Fitting a helical minibinder to a bacterial BFN domain

The chemical problem at this site is to cover exposed hydrocarbon while accommodating the polar groups around it. The target, a bacterial BFN domain-containing protein, offers a helix and neighbouring strands rich in leucine and valine, mixed with histidine, glutamine and glutamate. All structures and outcomes here are computed, so experiments could tell a different story.

Target sequence: MLHAKIETLGVDPQNGSVVVLLRTENDKLLPIVIGPLEAHHIVVALQGEKPPRPLTPDLLLSVMEMLQAKLKRVEIVDLRDGTFYARLILEHRGIELEVDARPSDAMALALRAGAPILVAEEVVEKAGVEEANIRPHGAAEA

Starting binder, 76 residues: NEYEEVALHLISRIEKLIKYLEKRVKPSDKEILEKLRKYKSIAEEIKKNAEKANEDSAKILAKILVELMDIKKELQ

Computed backbone of the complex, before any changes:
């Protein structure tokens, strides 16, 4: 497992997909496509905003706290048929529990909880890119 | 609904940025202000018609969301 941080988000102008760029500790970039509405949960957390009503990830953390389950970390564990798979690693009464999650939800929770985001080395090998190979969209098409 | 919630957050963020830029009065901000006013108008239209919102509406809101994040970074 490699530690990762969200470097930024971008939008693919051709199809409007939102892409989260994770930077791994071995200095690779992992692009993860997420839903446009799910991007809102991530950006709110990245900017440190507190909306007047709790968003779904805020509510979920509150429920976890009431049940005495602590989010220890999130893990992006697999890539199958273009789909990334993630899991939440919770601690409850000294025992680790694993919960399946979409990467978008896992990242939104990790940011709010201050929990680390980890990526399996094989996922980075399959889908990671070097920074020099990223072409930022925003150059005018001639 | 969720489209209305996202649109309201964007409008609030845009209004704060507009007030900040209008207060400091820099000629170089003219293009940013025009862009922000355009985004506010688009977000307000999506909010008004949130019941009819679809995937194209969501992509537009996401574009504005990411653009506001980038503008905020430039102003820091």
């Amino acid at each position: 497992m490699l530690h990762a941080k969200i470097e930024t988000l971008g939008v693919d102008p051709q199809n409007g997909s939102v892409v989260v760029l994770l930077r791994t500790e071995n200095d690779k970039l992992l692009p993860i496509v997420i839903g446009p509405l799910e991007a809102h949960h991530i950006v709110v957390a990245l900017q440190g905003e507190k909306p007047p009503r709790p968003l779904t990830p805020d509510l979920l953390l509150s429920v976890m706290e009431m049940l005495q389950a602590k989010l220890k970390r999130v893990e992006i564990v697999d890539l199958r048929d273009g789909t990334f798979y993630a899991r939440l690693i919770l601690e409850h009464r000294g025992i680790e529990l694993e919960v399946d999650a979409r990467p978008s939800d896992a990242m939104a929770l990790a940011l709010r909880a201050g929990a680390p985001i980890l990526v399996a080395e094989e996922v980075v090998e399959k889908a990671g890119v070097e920074e020099a190979n990223i072409r930022p969209h925003g150059a005018a098409e001639a | 609904n969720e489209y209305e919630e996202v649109a309201l957050h964007l409008i609030s963020r845009i209004e704060k940025l507009i007030k900040y830029l209008e207060k400091r009065v820099k000629p170089s901000d003219k293009e940013i202000l025009e862009k922000l006013r355009k985004y506010k108008s688009i977000a307000e239209e999506i909010k008004k018609n949130a019941e009819k919102a679809n995937e194209d509406s969501a992509k537009i809101l996401a574009k504005i969301l990411v653009e506001l994040m980038d503008i905020k970074k430039e102003l820091q």

The binder's first helix lies against target L37, H40 and E49. Its third helix runs across target P36, A39 and V43 to the strand carrying T8, L9 and V11. Each variant is compared with the parent, meaning the best design so far, and every mutation is in the binder.

We begin with E to D at position 2, in the first helix, where the glutamate rests against target L37. For this binder, the mutation is predicted to hinder binding, so it is dropped. Aspartate still reaches L37, but having one less methylene may bring its charge closer to the leucine.

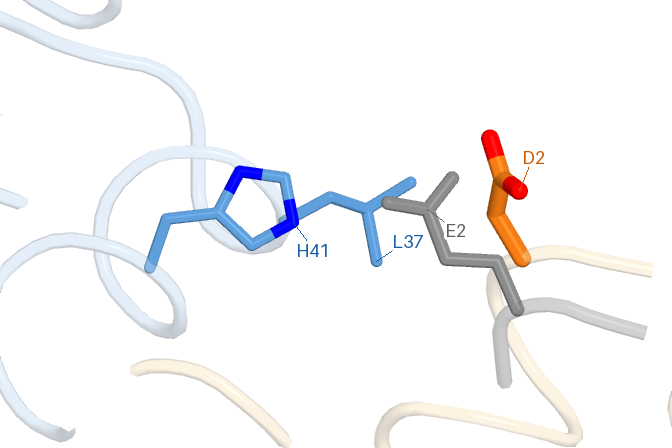
E to D at position 2 beside target L37 and H41, with the old side chain gray, the new one orange and target residues blue. Throughout, dashed lines are the polar contacts of just the one model drawn; the discussion ignores those that don't recur across predictions.

Next is A to S at position 58, a third-helix alanine touching target P36 and L37. The mutant should bind far less avidly than the parent and is discarded. The model cannot place it with confidence. Plausibly, a hydroxyl is costly to bury against these nonpolar neighbours.

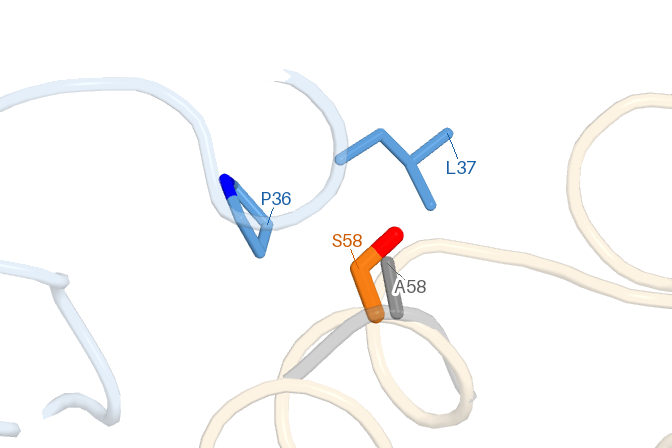
A to S at position 58, laid onto the parent's pose, with target P36 and L37.

K to L at position 59 replaces a lysine that hydrogen bonds to the backbone of target N15. Our model suggests that this severely hinders recognition, and the lysine stays. No reliable binding arrangement emerges. Leucine's side chain cannot hydrogen bond, though its branched shape could equally be the trouble.

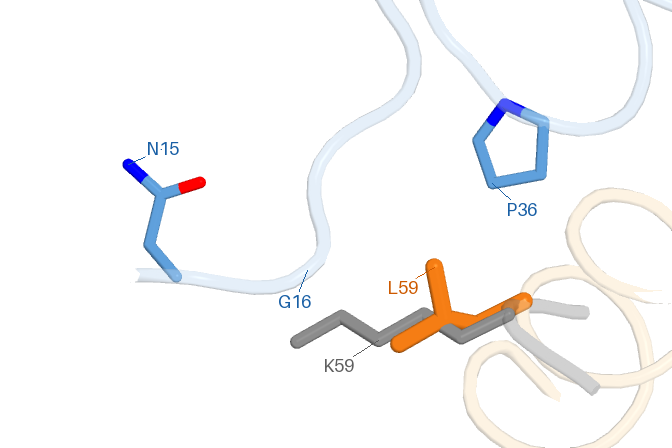
K to L at position 59, with target N15, G16 and P36.

E to S at position 5 shortens a first-helix residue that only grazes target L55. Predicted target engagement is comparable to the parent's, which is retained. Serine makes no lasting contact, suggesting that the glutamate contributes little.

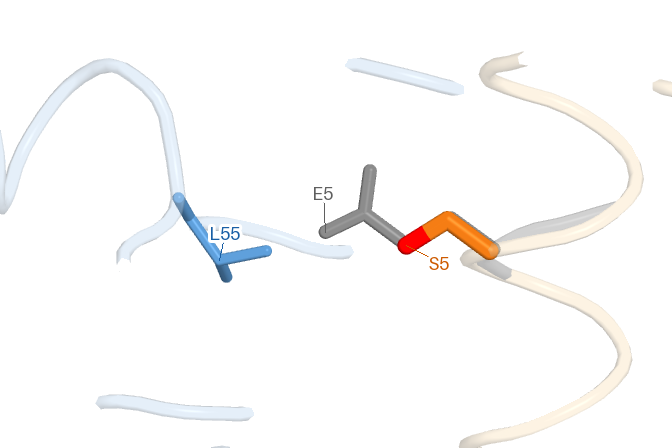
E to S at position 5, near target L55.

A to V at position 62 enlarges a third-helix alanine sitting against target P36. In the prediction this greatly hinders binding, and it is rejected. The complex has no dependable pose, perhaps because valine's extra methyl groups crowd a close approach to the proline.

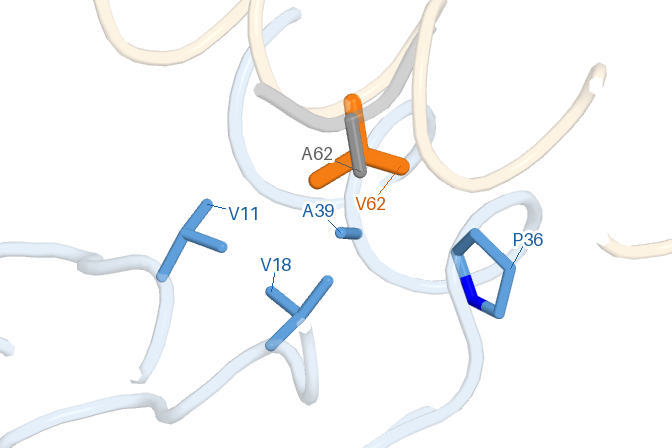
A to V at position 62, among target V11, V18, P36 and A39.

V to M at position 6 changes a first-helix valine that contacts target H40. This mutant should bind more avidly, and it becomes the parent. Methionine touches both H40 and L37, while binder A58 loses its L37 contact. The longer, flexible side chain probably covers nonpolar surface beyond valine's reach.

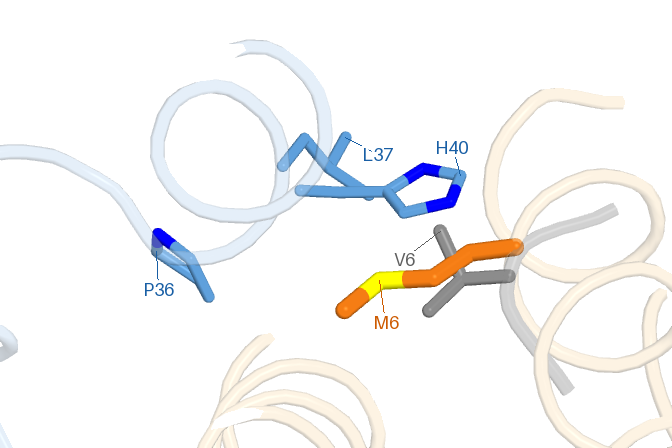
V to M at position 6, with target P36, L37 and H40.

K to L at position 63 alters a third-helix lysine that just brushes target V11. The model suggests much poorer recognition, so it is not kept. Leucine's contact with V11 is equally marginal, and the contacts do not explain the loss.

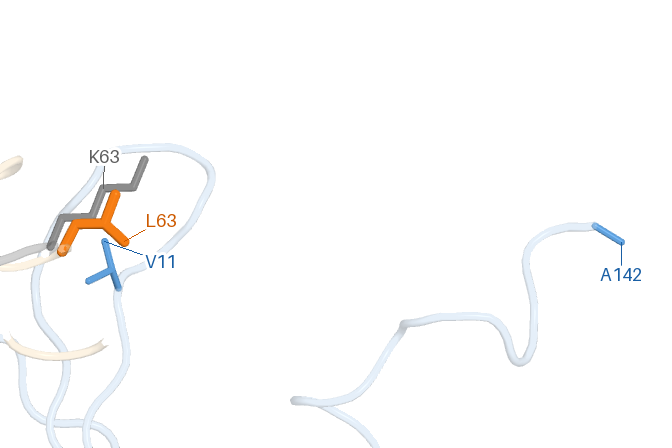
K to L at position 63, with target V11 and A142.

H to Y at position 9 replaces a first-helix histidine that hydrogen bonds to target H40 and lies against H40, V44 and P51. Computed engagement improves, making this the new parent. Tyrosine contacts H40, V44 and E49, and its hydrogen bond goes to E49. Elsewhere, binder K72 gains a hydrogen bond to target Q47 and A58 regains L37, while binder L65 and M69 lose target H40 and L9 respectively. A ring with a polar tip seems suited to this mixed patch.

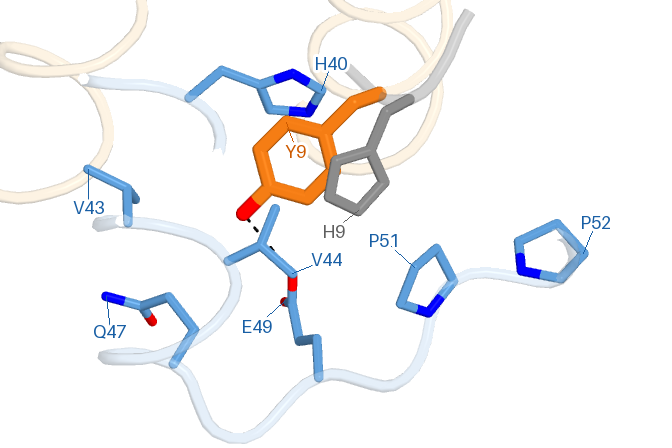
H to Y at position 9, with target H40, V44, E49 and neighbours.

E to Q at position 2 removes the charge from the glutamate beside target L37. The mutation is predicted to be binding-neutral, and the parent stands. Glutamine keeps the contact, although binder Y3 loses its own with L37. Taken with the aspartate result, this suggests that length matters more than charge here.

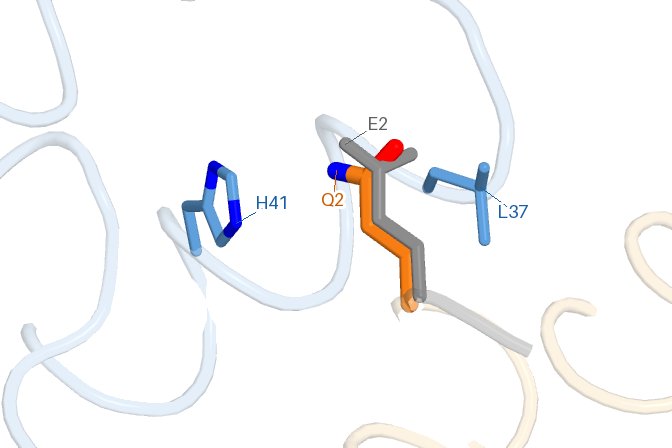
E to Q at position 2, with target L37 and H41.

Y to F at position 9 deletes the hydroxyl from the tyrosine that touches target H40 and V44 and hydrogen bonds to E49. The mutant should bind much less avidly, so tyrosine remains. Phenylalanine touches the same residues without the hydrogen bond, which points to the hydroxyl as an important contributor.

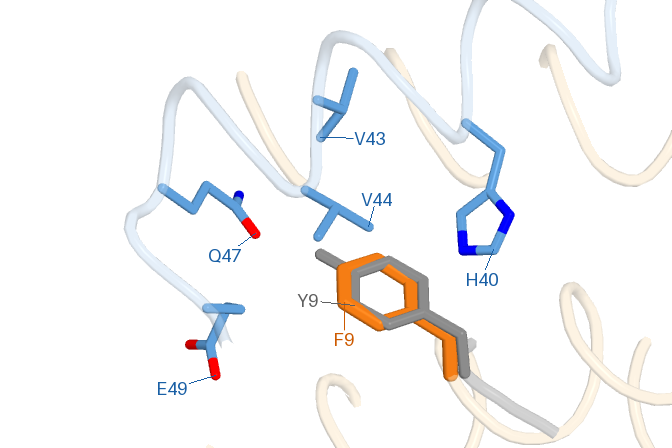
Y to F at position 9, with target H40, V44 and E49.

Y to K at position 9 swaps that same ring, spanning target H40, V44 and E49, for a flexible cation. Modelled recognition suffers badly, and the variant is set aside. Its placement on the target is uncertain. Lysine could in principle pair with E49, but charge apparently cannot replace a flat ring with a well-placed donor.

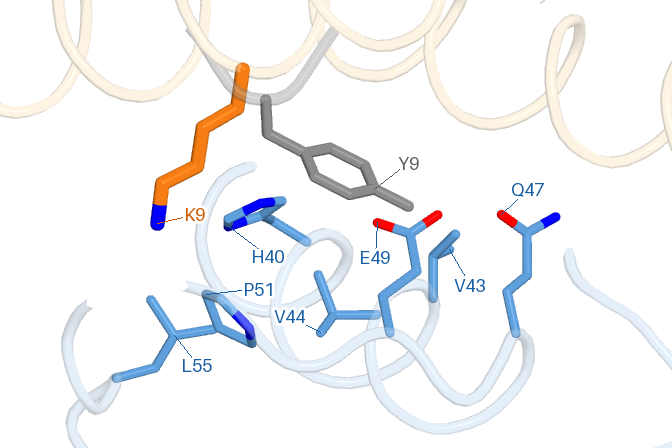
Y to K at position 9, with target H40, V44, E49 and neighbours.

A to Y at position 58 puts a large ring where alanine meets target P36 and L37. Predicted engagement is reduced, so alanine stays. Tyrosine keeps only P36, and binder M6 also loses L37, although M69 regains target L9. Bulk may disturb the fit around L37, and since serine also fares poorly, the spot seems to prefer something both small and nonpolar.

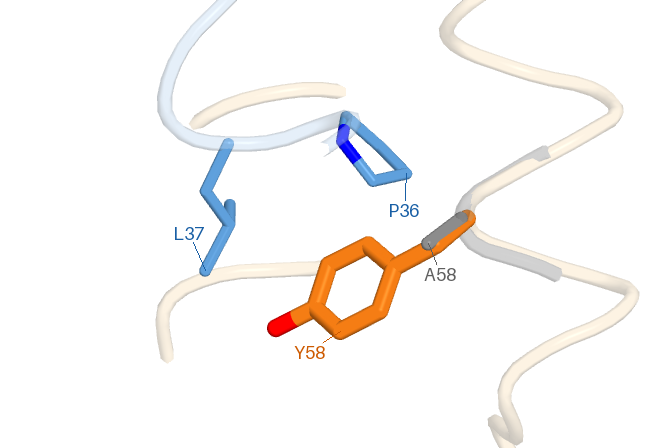
A to Y at position 58, with target P36 and L37.

K to M at position 59 revisits a lysine that, in this parent, only skims target N15, G16 and P36. The model finds it binding-neutral, and it is not adopted. Methionine settles against P36, binder K63 picks up target V11 and G16, and M6 loses L37. The positive charge therefore looks dispensable. An unbranched chain may fit where leucine does not, though leucine was tried in a different parent.

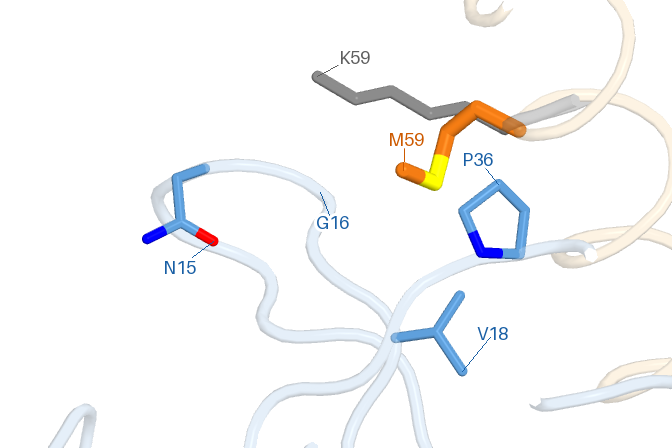
K to M at position 59, with target N15, G16, V18 and P36.

A to S at position 62 adds a hydroxyl to the alanine facing target P36. The mutant should bind less avidly than the parent and is dropped. Serine still touches P36, but binder A58 loses L37. Alongside valine, this suggests a tight nonpolar pocket that tolerates polarity somewhat better than extra bulk.

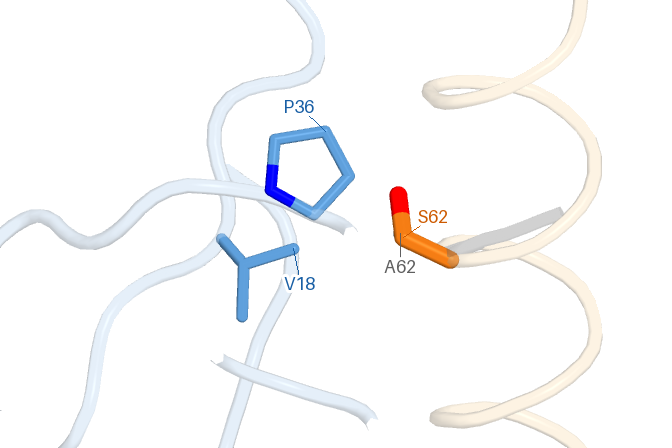
A to S at position 62, with target V18 and P36.

S to P at position 41 changes a second-helix residue with no persistent target contact. Our model suggests enhanced recognition, and this variant becomes the parent. Proline makes no steady contact either, but binder K59, M69 and K72 gain packing against target G16, L9 and Q47 respectively. Its restricted backbone might adjust how the helices sit, although that is only a guess.

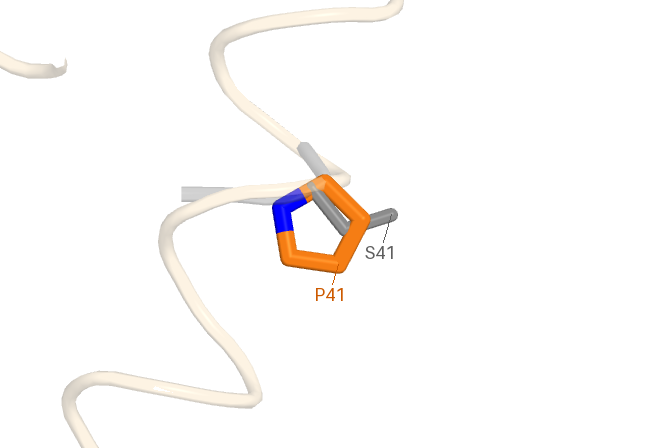
S to P at position 41, with no target residue close enough to draw.

S to R at position 12 lengthens a first-helix serine that has no regular partner on the target. Computed engagement is about the same, so serine is retained. Arginine only just reaches target P52, and binder K59 loses G16. The position seems too peripheral for extra reach to help.

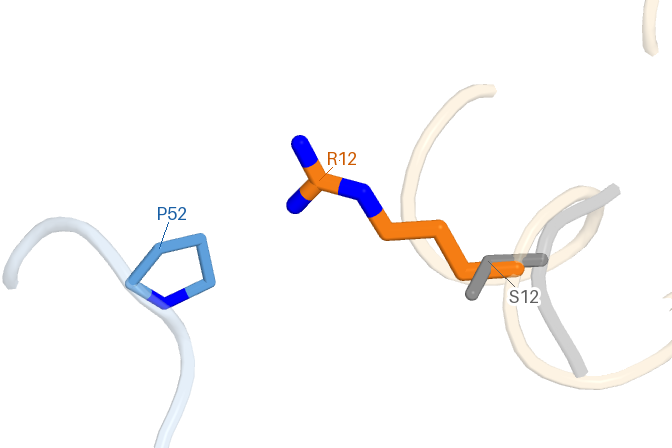
S to R at position 12, near target P52.

M to R at position 6 introduces a charge where methionine covers target L37 and H40. This is expected to hinder binding severely, and methionine stays. Arginine touches both residues, while binder E2 loses L37 and L65 regains H40. The likely cost is stripping water from a charged group on a largely nonpolar patch.

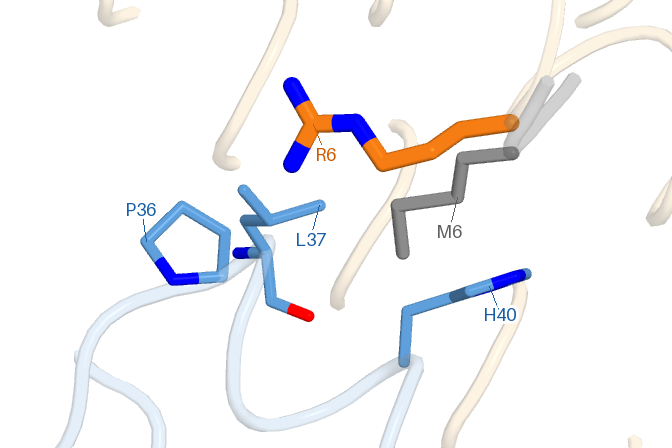
M to R at position 6, with target P36, L37 and H40.

Y to N at position 9 puts a short amide in place of the tyrosine bridging target H40, V44 and E49. The mutant should bind less avidly and is not kept. Asparagine reaches only H40, so it is probably too short. Binder A58 loses L37, and the hydrogen bond to target Q47 passes from K72 to R13. Binder E5 and L65 gain contacts with target L55 and H40, which may explain why it suffers less than the phenylalanine variant.

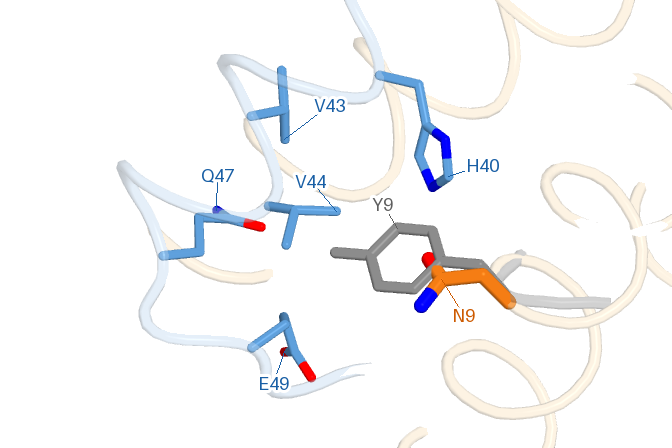
Y to N at position 9, with target H40, V44, Q47 and E49.

V to I at position 66 extends a third-helix valine lying over target L9, G10 and V11. The model suggests no real effect on recognition, and the parent is kept. Isoleucine covers the same residues, while binder K72 loses its packing against Q47. There appears to be room for the added carbon, but no reward.

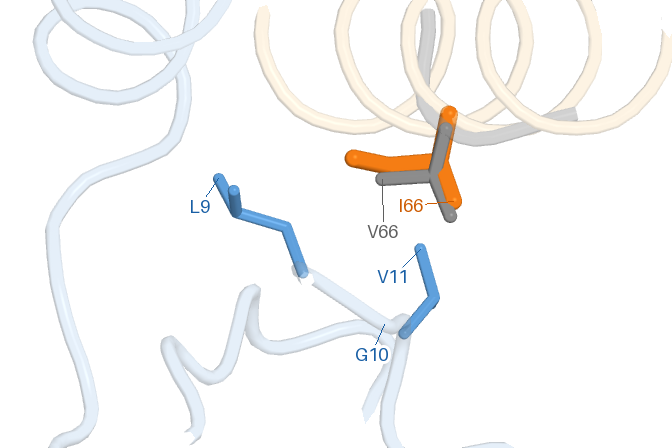
V to I at position 66, with target L9, G10 and V11.

The best design carries V to M at position 6, H to Y at position 9 and S to P at position 41, and is predicted to bind far better than the start, with a confidently modelled interface.

Final binder: NEYEEMALYLISRIEKLIKYLEKRVKPSDKEILEKLRKYKPIAEEIKKNAEKANEDSAKILAKILVELMDIKKELQ

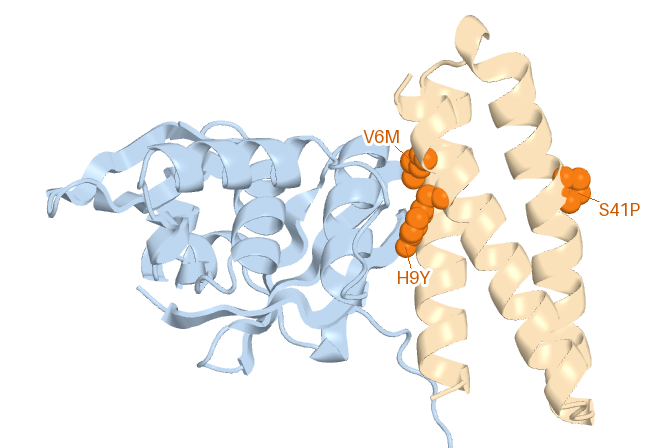
The final complex, with the target pale blue, the binder pale orange and the side chains at mutated positions 6, 9 and 41 as orange spheres.

On the first helix, the predictions favor a long, uncharged side chain such as methionine at position 6 over target L37 and H40, and tyrosine at position 9, with its ring against H40 and V44 and its hydroxyl on E49. Position 2 does best with the length of glutamate or glutamine. On the third helix they favor alanine at 58 and 62 against target P36, an unbranched lysine or methionine at 59, and valine or isoleucine at 66. Proline at 41 is favored too, apparently indirectly.

The modelled interface also uses binder Y3, L65 and M69 for nonpolar contact, R13 for a salt bridge to target E49, and K72 and K73 for hydrogen bonds to target Q47 and T8, though none of these was varied. The predictions argue against bulk or hydroxyls at 58 and 62, arginine at 6, aspartate at 2, leucine at 59 or 63, and giving up either the ring or the hydroxyl at 9.